# Fitting a minibinder to a bacterial four-helix bundle

The target is a bacterial four-helix bundle protein: MLKNYKELKVWQKAYQLCIAIYKVTKHFPNEERYGLTSQIRRSAVSVPSNIAEGYGRKTTQEYMHSLYIAYGSHCELETQIMLSKDLGYIKAEDFNDLQGWIAEVERMLKALITSLQKKHLNP

The starting design is an 88-residue minibinder: SKSRKLKERIIKIAFRVLSRVYNIASDNPEMQREMMDRTFRRVRRFIRRFSKKLSREDSRKLFRIFRRLKRGFYKGDFEKVIKKLRKS

Folding the sequences together gives this model.
């Protein structure tokens, strides 16, 4: 029996990804401090935050709404990381690791949204 | 050129992001519209930030492609427009 959002695997993976993002972006150029670095970190934090918020909602529709927001933030995070690699801010090995974790969280969010969508349509 | 390569990379990423958001909510038109509205704003802001690294010509072409995608979505033609733009 799940006791709270901390037991959701998607939340756990999103949280771990957020920590990895902070570690990688720590080495970004100083001129990005208030630009790309700040934006990436905001996107990374938004993912587990919205998963947790949605889990606490009363209805399936409210839960799904928060998860859609998390999914959008996750897509933005992927975009920012791809461009950061293209700009030379991230080593290929670190990028490959992040891309794998990004893909995993994306798949988990999709699966959860799809499951709730089926539950909503077929009570 | 460096500008053209960056423009093409931004286009690829924008297509990927917009397509993913479009597809995840395809069974819920009201949610799809809300999420696509958010995503278009985010992509536009991101493009604008990197436009300084593009030539004037590449920046203009990038925003033209972005506007075509946006109009395509609101006209119900998103899939057709993105398919056509990927071929060019």
């Amino acid at each position: 029996m799940l006791k709270n959002y901390k037991e959701l695997k998607v939340w756990q993976k999103a949280y771990q990804l957020c920590i990895a993002i902070y570690k990688v972006t720590k080495h970004f150029p100083n001129e990005e401090r208030y630009g790309l670095t700040s934006q990436i970190r905001r996107s990374a934090v938004s993912v587990p935050s919205n998963i947790a918020e949605g889990y606490g909602r009363k209805t399936t529709q409210e839960y799904m709404h928060s998860l859609y927001i998390a999914y959008g933030s996750h897509c933005e995070l992927e975009t920012q990381i791809m461009l950061s690699k293209d700009l030379g801010y991230i080593k290929a090995e670190d990028f490959n690791d992040l891309q794998g974790w990004i893909a995993e969280v994306e798949r988990m969010l999709k699966a959860l949204i799809t499951s709730l969508q089926k539950k909503h349509l077929n009570p | 050129s460096k500008s053209r390569k960056l423009k093409e990379r931004i286009i690829k990423i924008a297509f990927r992001v917009l397509s993913r958001v479009y597809n995840i909510a395809s069974d819920n038109p009201e949610m799809q519209r809300e999420m696509m509205d958010r995503t278009f704003r985010r992509v536009r802001r991101f493009i604008r930030r990197f436009s300084k690294k593009l030539s004037r010509e590449d920046s203009r072409k990038l925003f033209r492609i972005f506007r075509r995608l946006k109009r395509g979505f609101y006209k119900g033609d998103f899939e057709k427009v993105i398919k056509k733009l990927r071929k060019s």

The site runs along the target's helices, from His65, Tyr68 and Tyr71, past Cys75 and the acidic Glu76 and Glu78, to a nonpolar patch of Leu36, Met82, Leu83 and Leu87 bordered by Asp86. The binder covers it with helices 1 and 2.

All structures and outcomes here are computed, with no experimental confirmation. Each trial modifies the best design so far, called the current lead. Replaced residues always belong to the binder, and the partners they touch belong to the target.

## The central helix face and its flanks

Trial 1 makes p.Val17Ala + p.Arg49Lys. Val17 rests against target Cys75 and Thr79, and Arg49 against Gln39. The pair seems to enhance predicted affinity and is kept. Ala17 only grazes Thr79, while Lys49 forms a salt bridge with Glu32. Either the new charge pair or reduced bulk on helix 1 could be responsible.

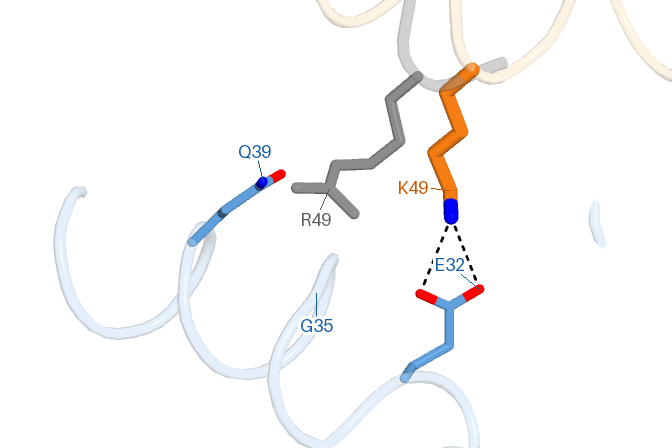
The p.Arg49Lys replacement, old side chain gray and new orange, with target Glu32, Gly35 and Gln39 in blue. In every panel, a dashed line is a polar contact in that particular model; only those that persist from model to model count as bonds in the text.

Trial 2 makes p.Arg9Lys + p.Ile24Gln. Arg9 pairs with target Asp86, and Ile24 nestles among Tyr68, Tyr71, Lys110 and Ile113. Placed in the current lead, the pair shifts predicted binding very unfavorably and is dropped. The binder can no longer be positioned reliably. A polar amide may suit Ile24's greasy surroundings poorly, but lysine's shorter reach could also matter.

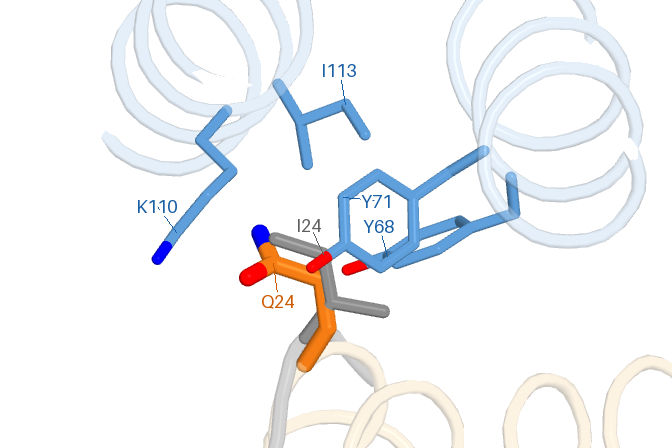
Binder p.Ile24Gln with target Tyr68, Tyr71, Lys110 and Ile113.

Trial 3 tests p.Arg16Lys + p.Arg38Tyr. Arg16 bridges to target Glu78 and touches Met82, while Arg38 brushes Ile69. Carrying both, the binder is predicted to bind far worse than the current lead, which stands. Its placement is too uncertain for contacts to explain the loss.

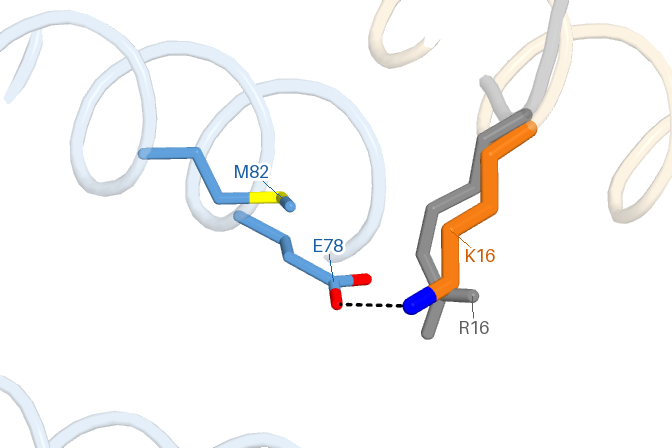
Binder p.Arg16Lys with target Glu78 and Met82.

Trial 4 brings p.Arg20Lys + p.Lys49Val. Arg20 touches target Cys75 and bridges to Glu78 and Glu106; Lys49 pairs with Glu32. The replacements seem to enhance modelled affinity greatly and are carried forward. Lys20 retains the bridges and adds Tyr71, while Val49 trades its charge pair for contact with Leu36. Better nonpolar packing at either position may explain the gain.

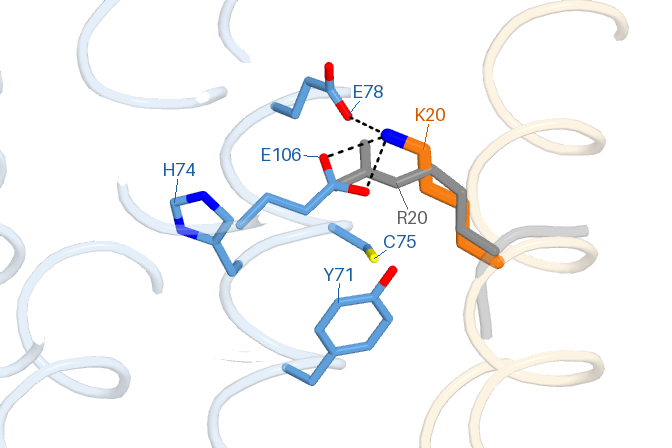
Binder p.Arg20Lys with target Tyr71, His74, Cys75, Glu78 and Glu106.

## The ends of helix 1

Trial 5 makes p.Leu6Gly + p.Ala25Leu, where Leu6 meets target Leu87 and Ala25 meets Tyr68. In the current lead, the pair leaves predicted binding about where it was and is not kept. Gly6 has no lasting contact, and Leu25 still meets Tyr68. Both positions may be tolerant, or their effects may cancel.

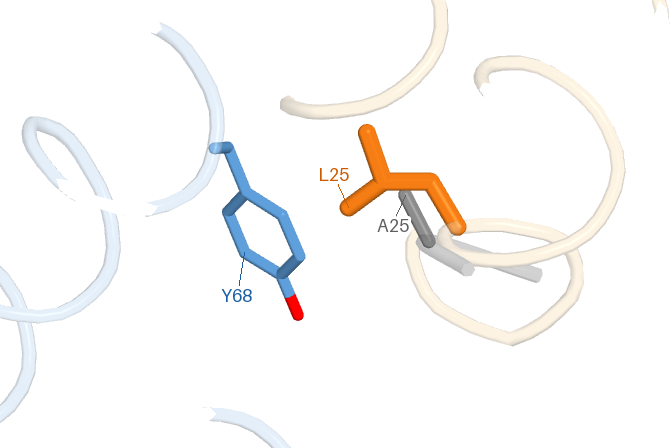
Binder p.Ala25Leu beside target Tyr68.

Trial 6 tests p.Arg9Tyr + p.Val21Phe. Arg9 touches target Leu83 and bridges to Asp86; Val21 skims Tyr71, Gly72 and Cys75. With these, the binder is expected to bind far worse, so the current lead stays. Tyr9 hydrogen-bonds to Asp86 without the charge pairing, and Phe21 presses against Tyr71 and Gly72. Lost attraction and added bulk are both plausible causes.

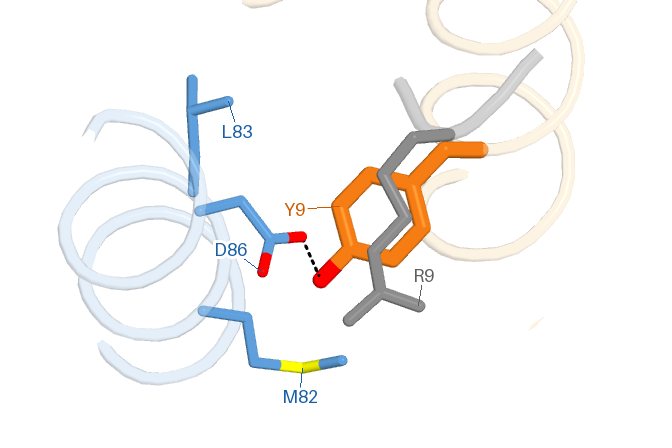
Binder p.Arg9Tyr with target Met82, Leu83 and Asp86.

## Helix 2 and the target's acidic middle

Trial 7 makes p.Glu34Asp + p.Phe46Leu. Glu34 hydrogen-bonds to target His65, and Phe46 covers Thr79, Gln80 and Leu83. The pair seems to leave predicted affinity intact and is set aside. Asp34 preserves the hydrogen bond and Leu46 retains Leu83, suggesting that the ring's wider reach is dispensable.

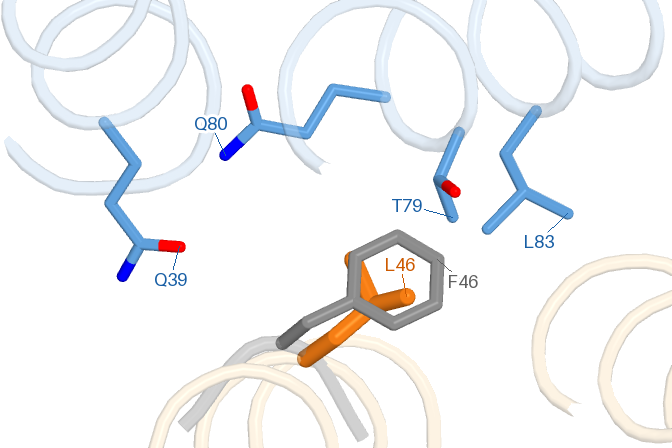
Binder p.Phe46Leu with target Gln39, Thr79, Gln80 and Leu83.

Trial 8 brings p.Lys20Glu + p.Glu34Thr. Lys20 bridges to target Glu78 and Glu106, and Glu34 bonds to His65. Placed in the current lead, the pair sharply weakens computed binding and is dropped. Glu20 finds Tyr71 and a salt bridge to Lys110 but lies near the negative Glu106; Thr34 hardly reaches His65. Putting an acid among acids is the likelier cause.

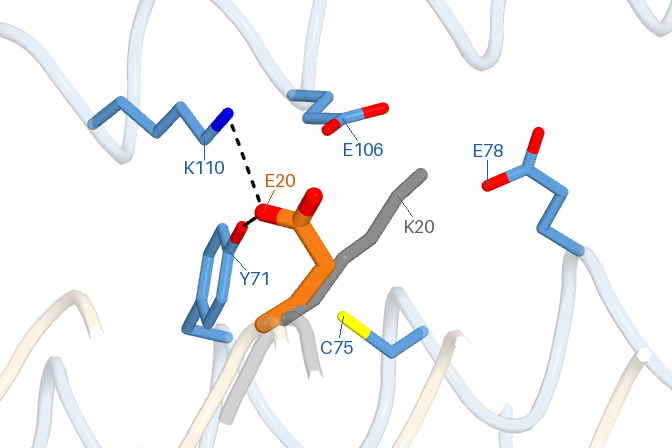
Binder p.Lys20Glu with target Tyr71, Cys75, Glu78, Glu106 and Lys110.

Trial 9 tests p.Arg42Ser + p.Phe50Met. Binder Arg42 contacts target Gly72 and Ser73 and bridges to Glu76; Phe50 lies against Leu36, Leu83 and Leu87. The variant is predicted to bind like the current lead, which stays. Ser42 hydrogen-bonds to Glu76, and Met50 keeps Leu87. Binder Arg45 takes up a salt bridge to Glu76, perhaps compensating.

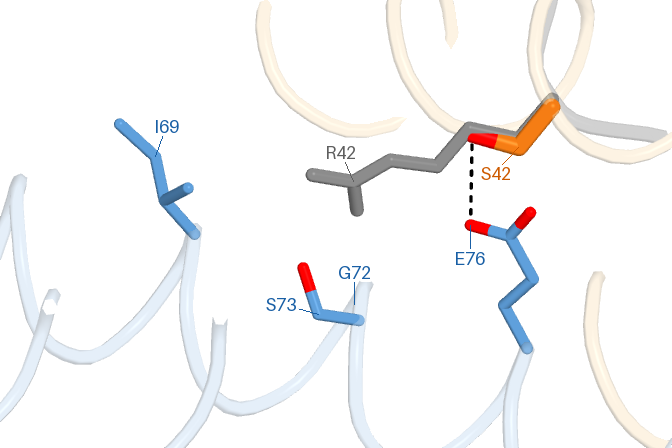
Binder p.Arg42Ser with target Ile69, Gly72, Ser73 and Glu76.

## The leucine patch and the tyrosines

Trial 10 combines p.Phe46Leu + p.Phe50Met. Both rings touch target Leu83, with Phe46 also on Thr79 and Gln80, and Phe50 on Leu36 and Leu87. The combination seems to enhance predicted affinity and is kept. Leu46 and Met50 share Leu83, Met50 retains Leu87, and binder Lys53 gains a bridge to Glu31. Each replacement appeared earlier in a neutral pair, so these slimmer neighbors may fit best together, or their earlier partners may have masked a benefit.

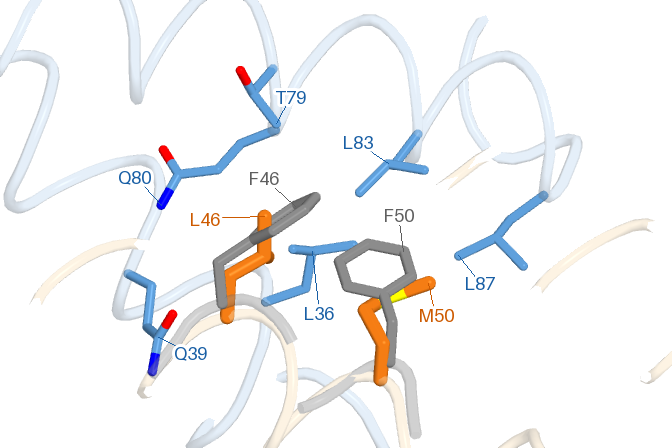
Binder p.Phe46Leu + p.Phe50Met with target Leu36, Gln39, Thr79, Gln80, Leu83 and Leu87.

Trial 11 makes p.Val21Phe + p.Met31Arg. Val21 touches target Cys75, and Met31 lies against His65 and Tyr68. In the current lead, the pair shifts modelled binding very unfavorably and is dropped. Phe21 again meets Tyr71 and Gly72, while Arg31 loses His65. Phe21 recurs in large losses, suggesting that its ring crowds the helices, although it is never tested alone.

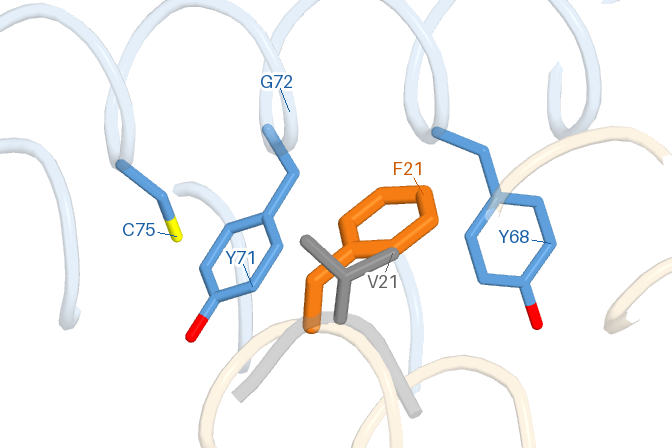
Binder p.Val21Phe with target Tyr68, Tyr71, Gly72 and Cys75.

Trial 12 tests p.Ile13Leu + p.Arg44Phe. Ile13 contacts target Thr79, Met82 and Leu83, whereas Arg44 has no consistent partner. Carrying both, the binder is predicted to bind better and becomes the current lead. Leu13 keeps Met82 and Leu83, and Phe44 also lacks a partner. The contacts do not explain this gain.

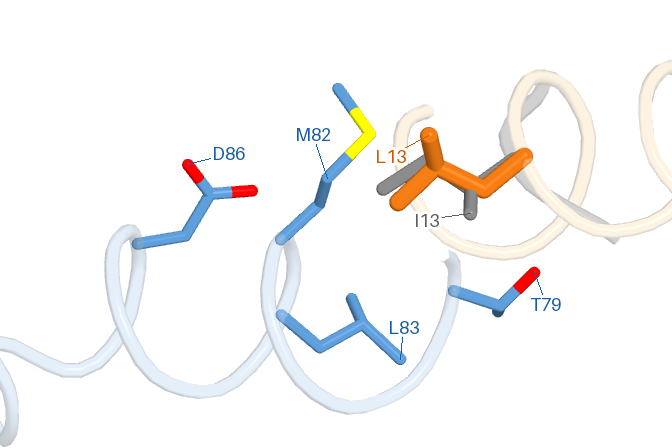
Binder p.Ile13Leu with target Thr79, Met82, Leu83 and Asp86.

Trial 13 brings p.Ile24Thr + p.Asp27Pro. Ile24 sits among target Tyr68, Tyr71, Lys110 and Ile113, while the loop residue Asp27 makes no lasting contact. The pair seems to leave computed affinity intact and is not kept. Thr24 loses Lys110 and Ile113 but touches and hydrogen-bonds with both tyrosines, and Pro27 reaches Gln117. These additions may offset the lost packing.

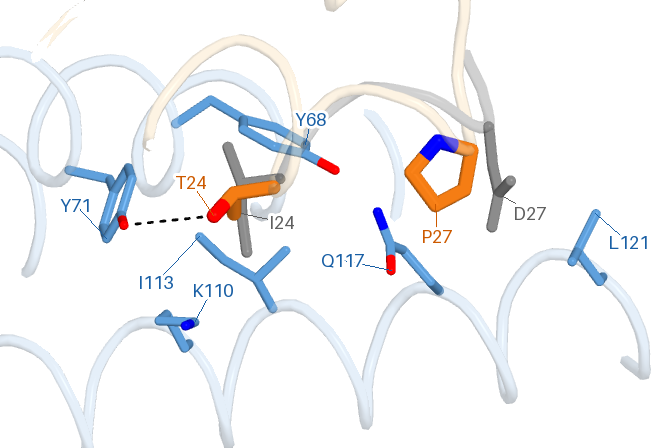
Binder p.Ile24Thr + p.Asp27Pro with target Tyr68, Tyr71, Lys110, Ile113, Gln117 and Leu121.

Trial 14 makes p.Leu6Phe + p.Ala25Thr. Leu6 now just brushes target Leu83, and Ala25 meets Tyr68. The pair leaves predicted binding where it was, and the current lead stays. Phe6 lies against Leu83 and Leu87, and Thr25 keeps Tyr68. As in trial 5, these positions appear permissive.

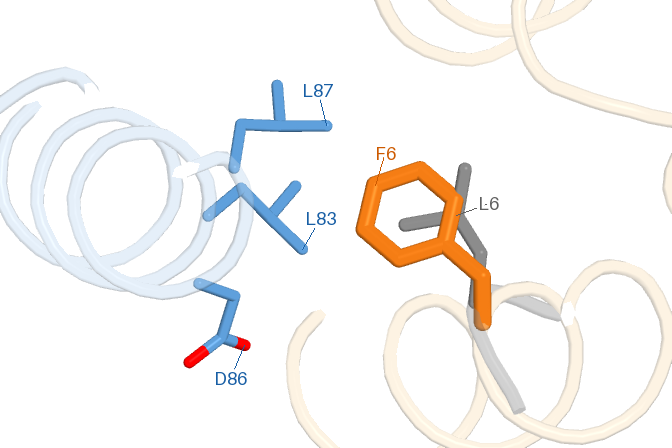
Binder p.Leu6Phe with target Leu83, Asp86 and Leu87.

## Around Glu76 and Glu78 of the target

Trial 15 tests p.Arg42Lys + p.Met50Val. Binder Arg42 hydrogen-bonds to target Ser73 and the Gly72 backbone and bridges to Glu76; Met50 now touches Leu36. With both, the binder is expected to bind like the current lead, which stands. Lys42 keeps only Glu76, and Val50 keeps Leu36, so arginine's extra hydrogen bonds appear optional.

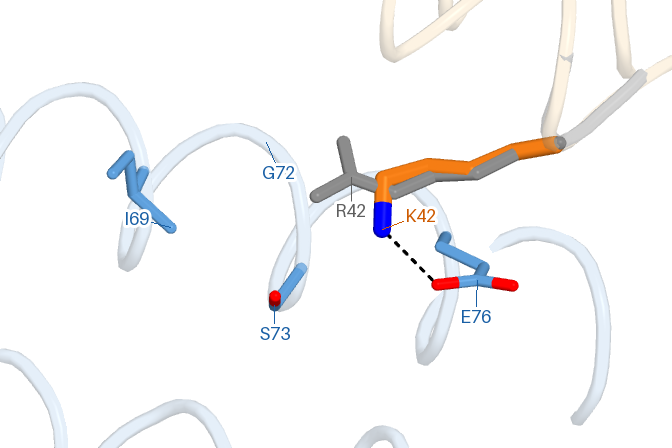
Binder p.Arg42Lys with target Ile69, Gly72, Ser73 and Glu76.

Trial 16 makes p.Arg16Glu + p.Lys20Arg. Both old residues bridge to target Glu78, and Lys20 also to Glu106. The pair seems to leave predicted affinity intact and is set aside. Glu16 disengages, while Arg20 holds Glu78 but loses Glu106. A positive charge at position 20 may suffice, which casts suspicion on Tyr38 in trial 3.

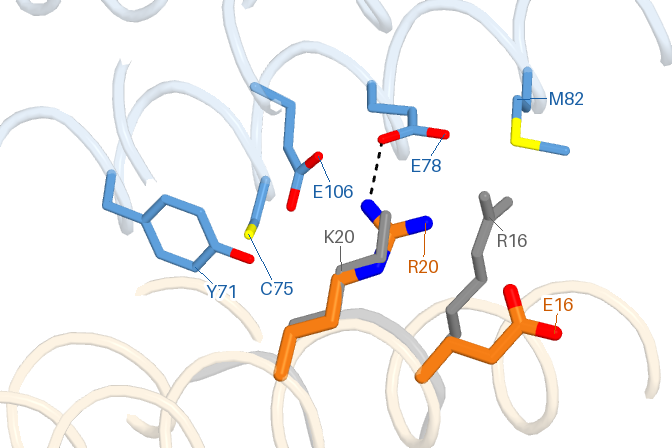
Binder p.Arg16Glu + p.Lys20Arg with target Tyr71, Cys75, Glu78, Met82 and Glu106.

## Around His65 and Tyr68 of the target

Trial 17 brings p.Glu34Asp + p.Met35Gly. Glu34 bonds to target His65, and Met35 rests on Tyr68 and Ile69. Placed in the current lead, the pair leaves modelled binding about unchanged and is not kept. Asp34 retains the hydrogen bond, while Gly35 loses contact, suggesting that methionine's packing here contributes little.

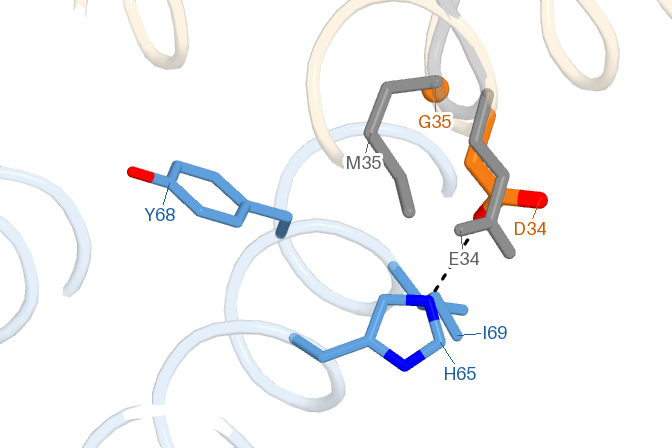
Binder p.Glu34Asp + p.Met35Gly with target His65, Tyr68 and Ile69.

Trial 18 tests p.Ile24Leu + p.Arg42Lys. Ile24 contacts the target's Tyr68, Tyr71, Lys110 and Ile113, and binder Arg42 contacts Gly72, Ser73 and Glu76. The variant is predicted to bind like the current lead, which stays. Leu24 loses Ile113 but still covers the tyrosines, and Lys42 bridges to Glu76. Both probably preserve the chemistry that matters.

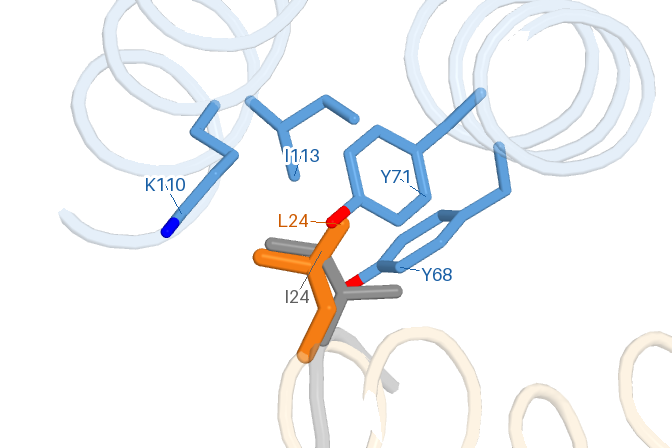
Binder p.Ile24Leu with target Tyr68, Tyr71, Lys110 and Ile113.

Trial 19 makes p.Asn28Arg + p.Glu34Ala. Asn28, in the loop, grazes target Gln61, and Glu34 bonds to His65. The pair seems to leave predicted affinity intact and is not kept. Arg28 reaches Met64 and Tyr68 and hydrogen-bonds to His120, while Ala34 releases His65. The changes may balance, or both may be minor.

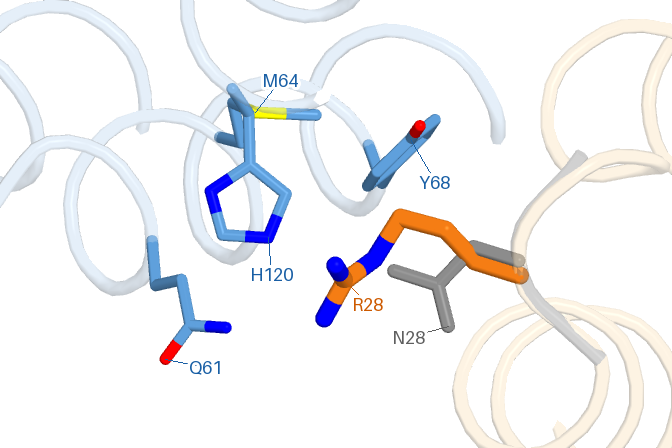
Binder p.Asn28Arg with target Gln61, Met64, Tyr68 and His120.

## The whole interface

The best design comes from trial 12 and is predicted to bind far better than the start. It carries p.Ile13Leu + p.Val17Ala + p.Arg20Lys + p.Arg44Phe + p.Phe46Leu + p.Arg49Val + p.Phe50Met.

Its sequence is: SKSRKLKERIIKLAFRALSKVYNIASDNPEMQREMMDRTFRRVFRLIRVMSKKLSREDSRKLFRIFRRLKRGFYKGDFEKVIKKLRKS

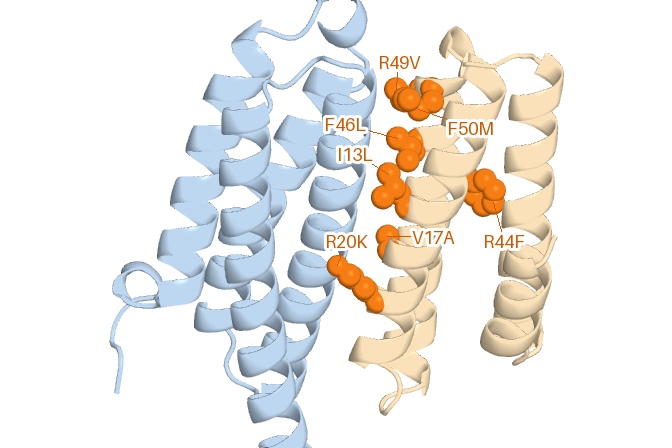
The final complex, target pale blue and binder pale orange, with side chains that differ from the start as orange spheres.

Because replacements come in pairs, preferences at single positions are inferences. On binder helix 1, the predictions favor a positive residue at 20 facing target Glu78 and Glu106, and a branched residue at 24 against Tyr68 and Tyr71. They also favor compact side chains at 17 and 21, leucine at 13, and retaining Arg9 opposite target Asp86.

On helix 2, they favor nonaromatic hydrophobic residues at 46, 49 and 50 around the target's leucine patch, with a partner for Glu76 at 42 or 45. Binder positions 6, 25, 34 and 35 appear forgiving, and extra contacts alone do not ensure a gain.

The predictions argue most clearly against an acid at binder position 20 or a bulky ring at 21. Replacing Arg9, or introducing Gln24, Arg31 or Tyr38, also warrants caution, since each accompanies a large predicted loss.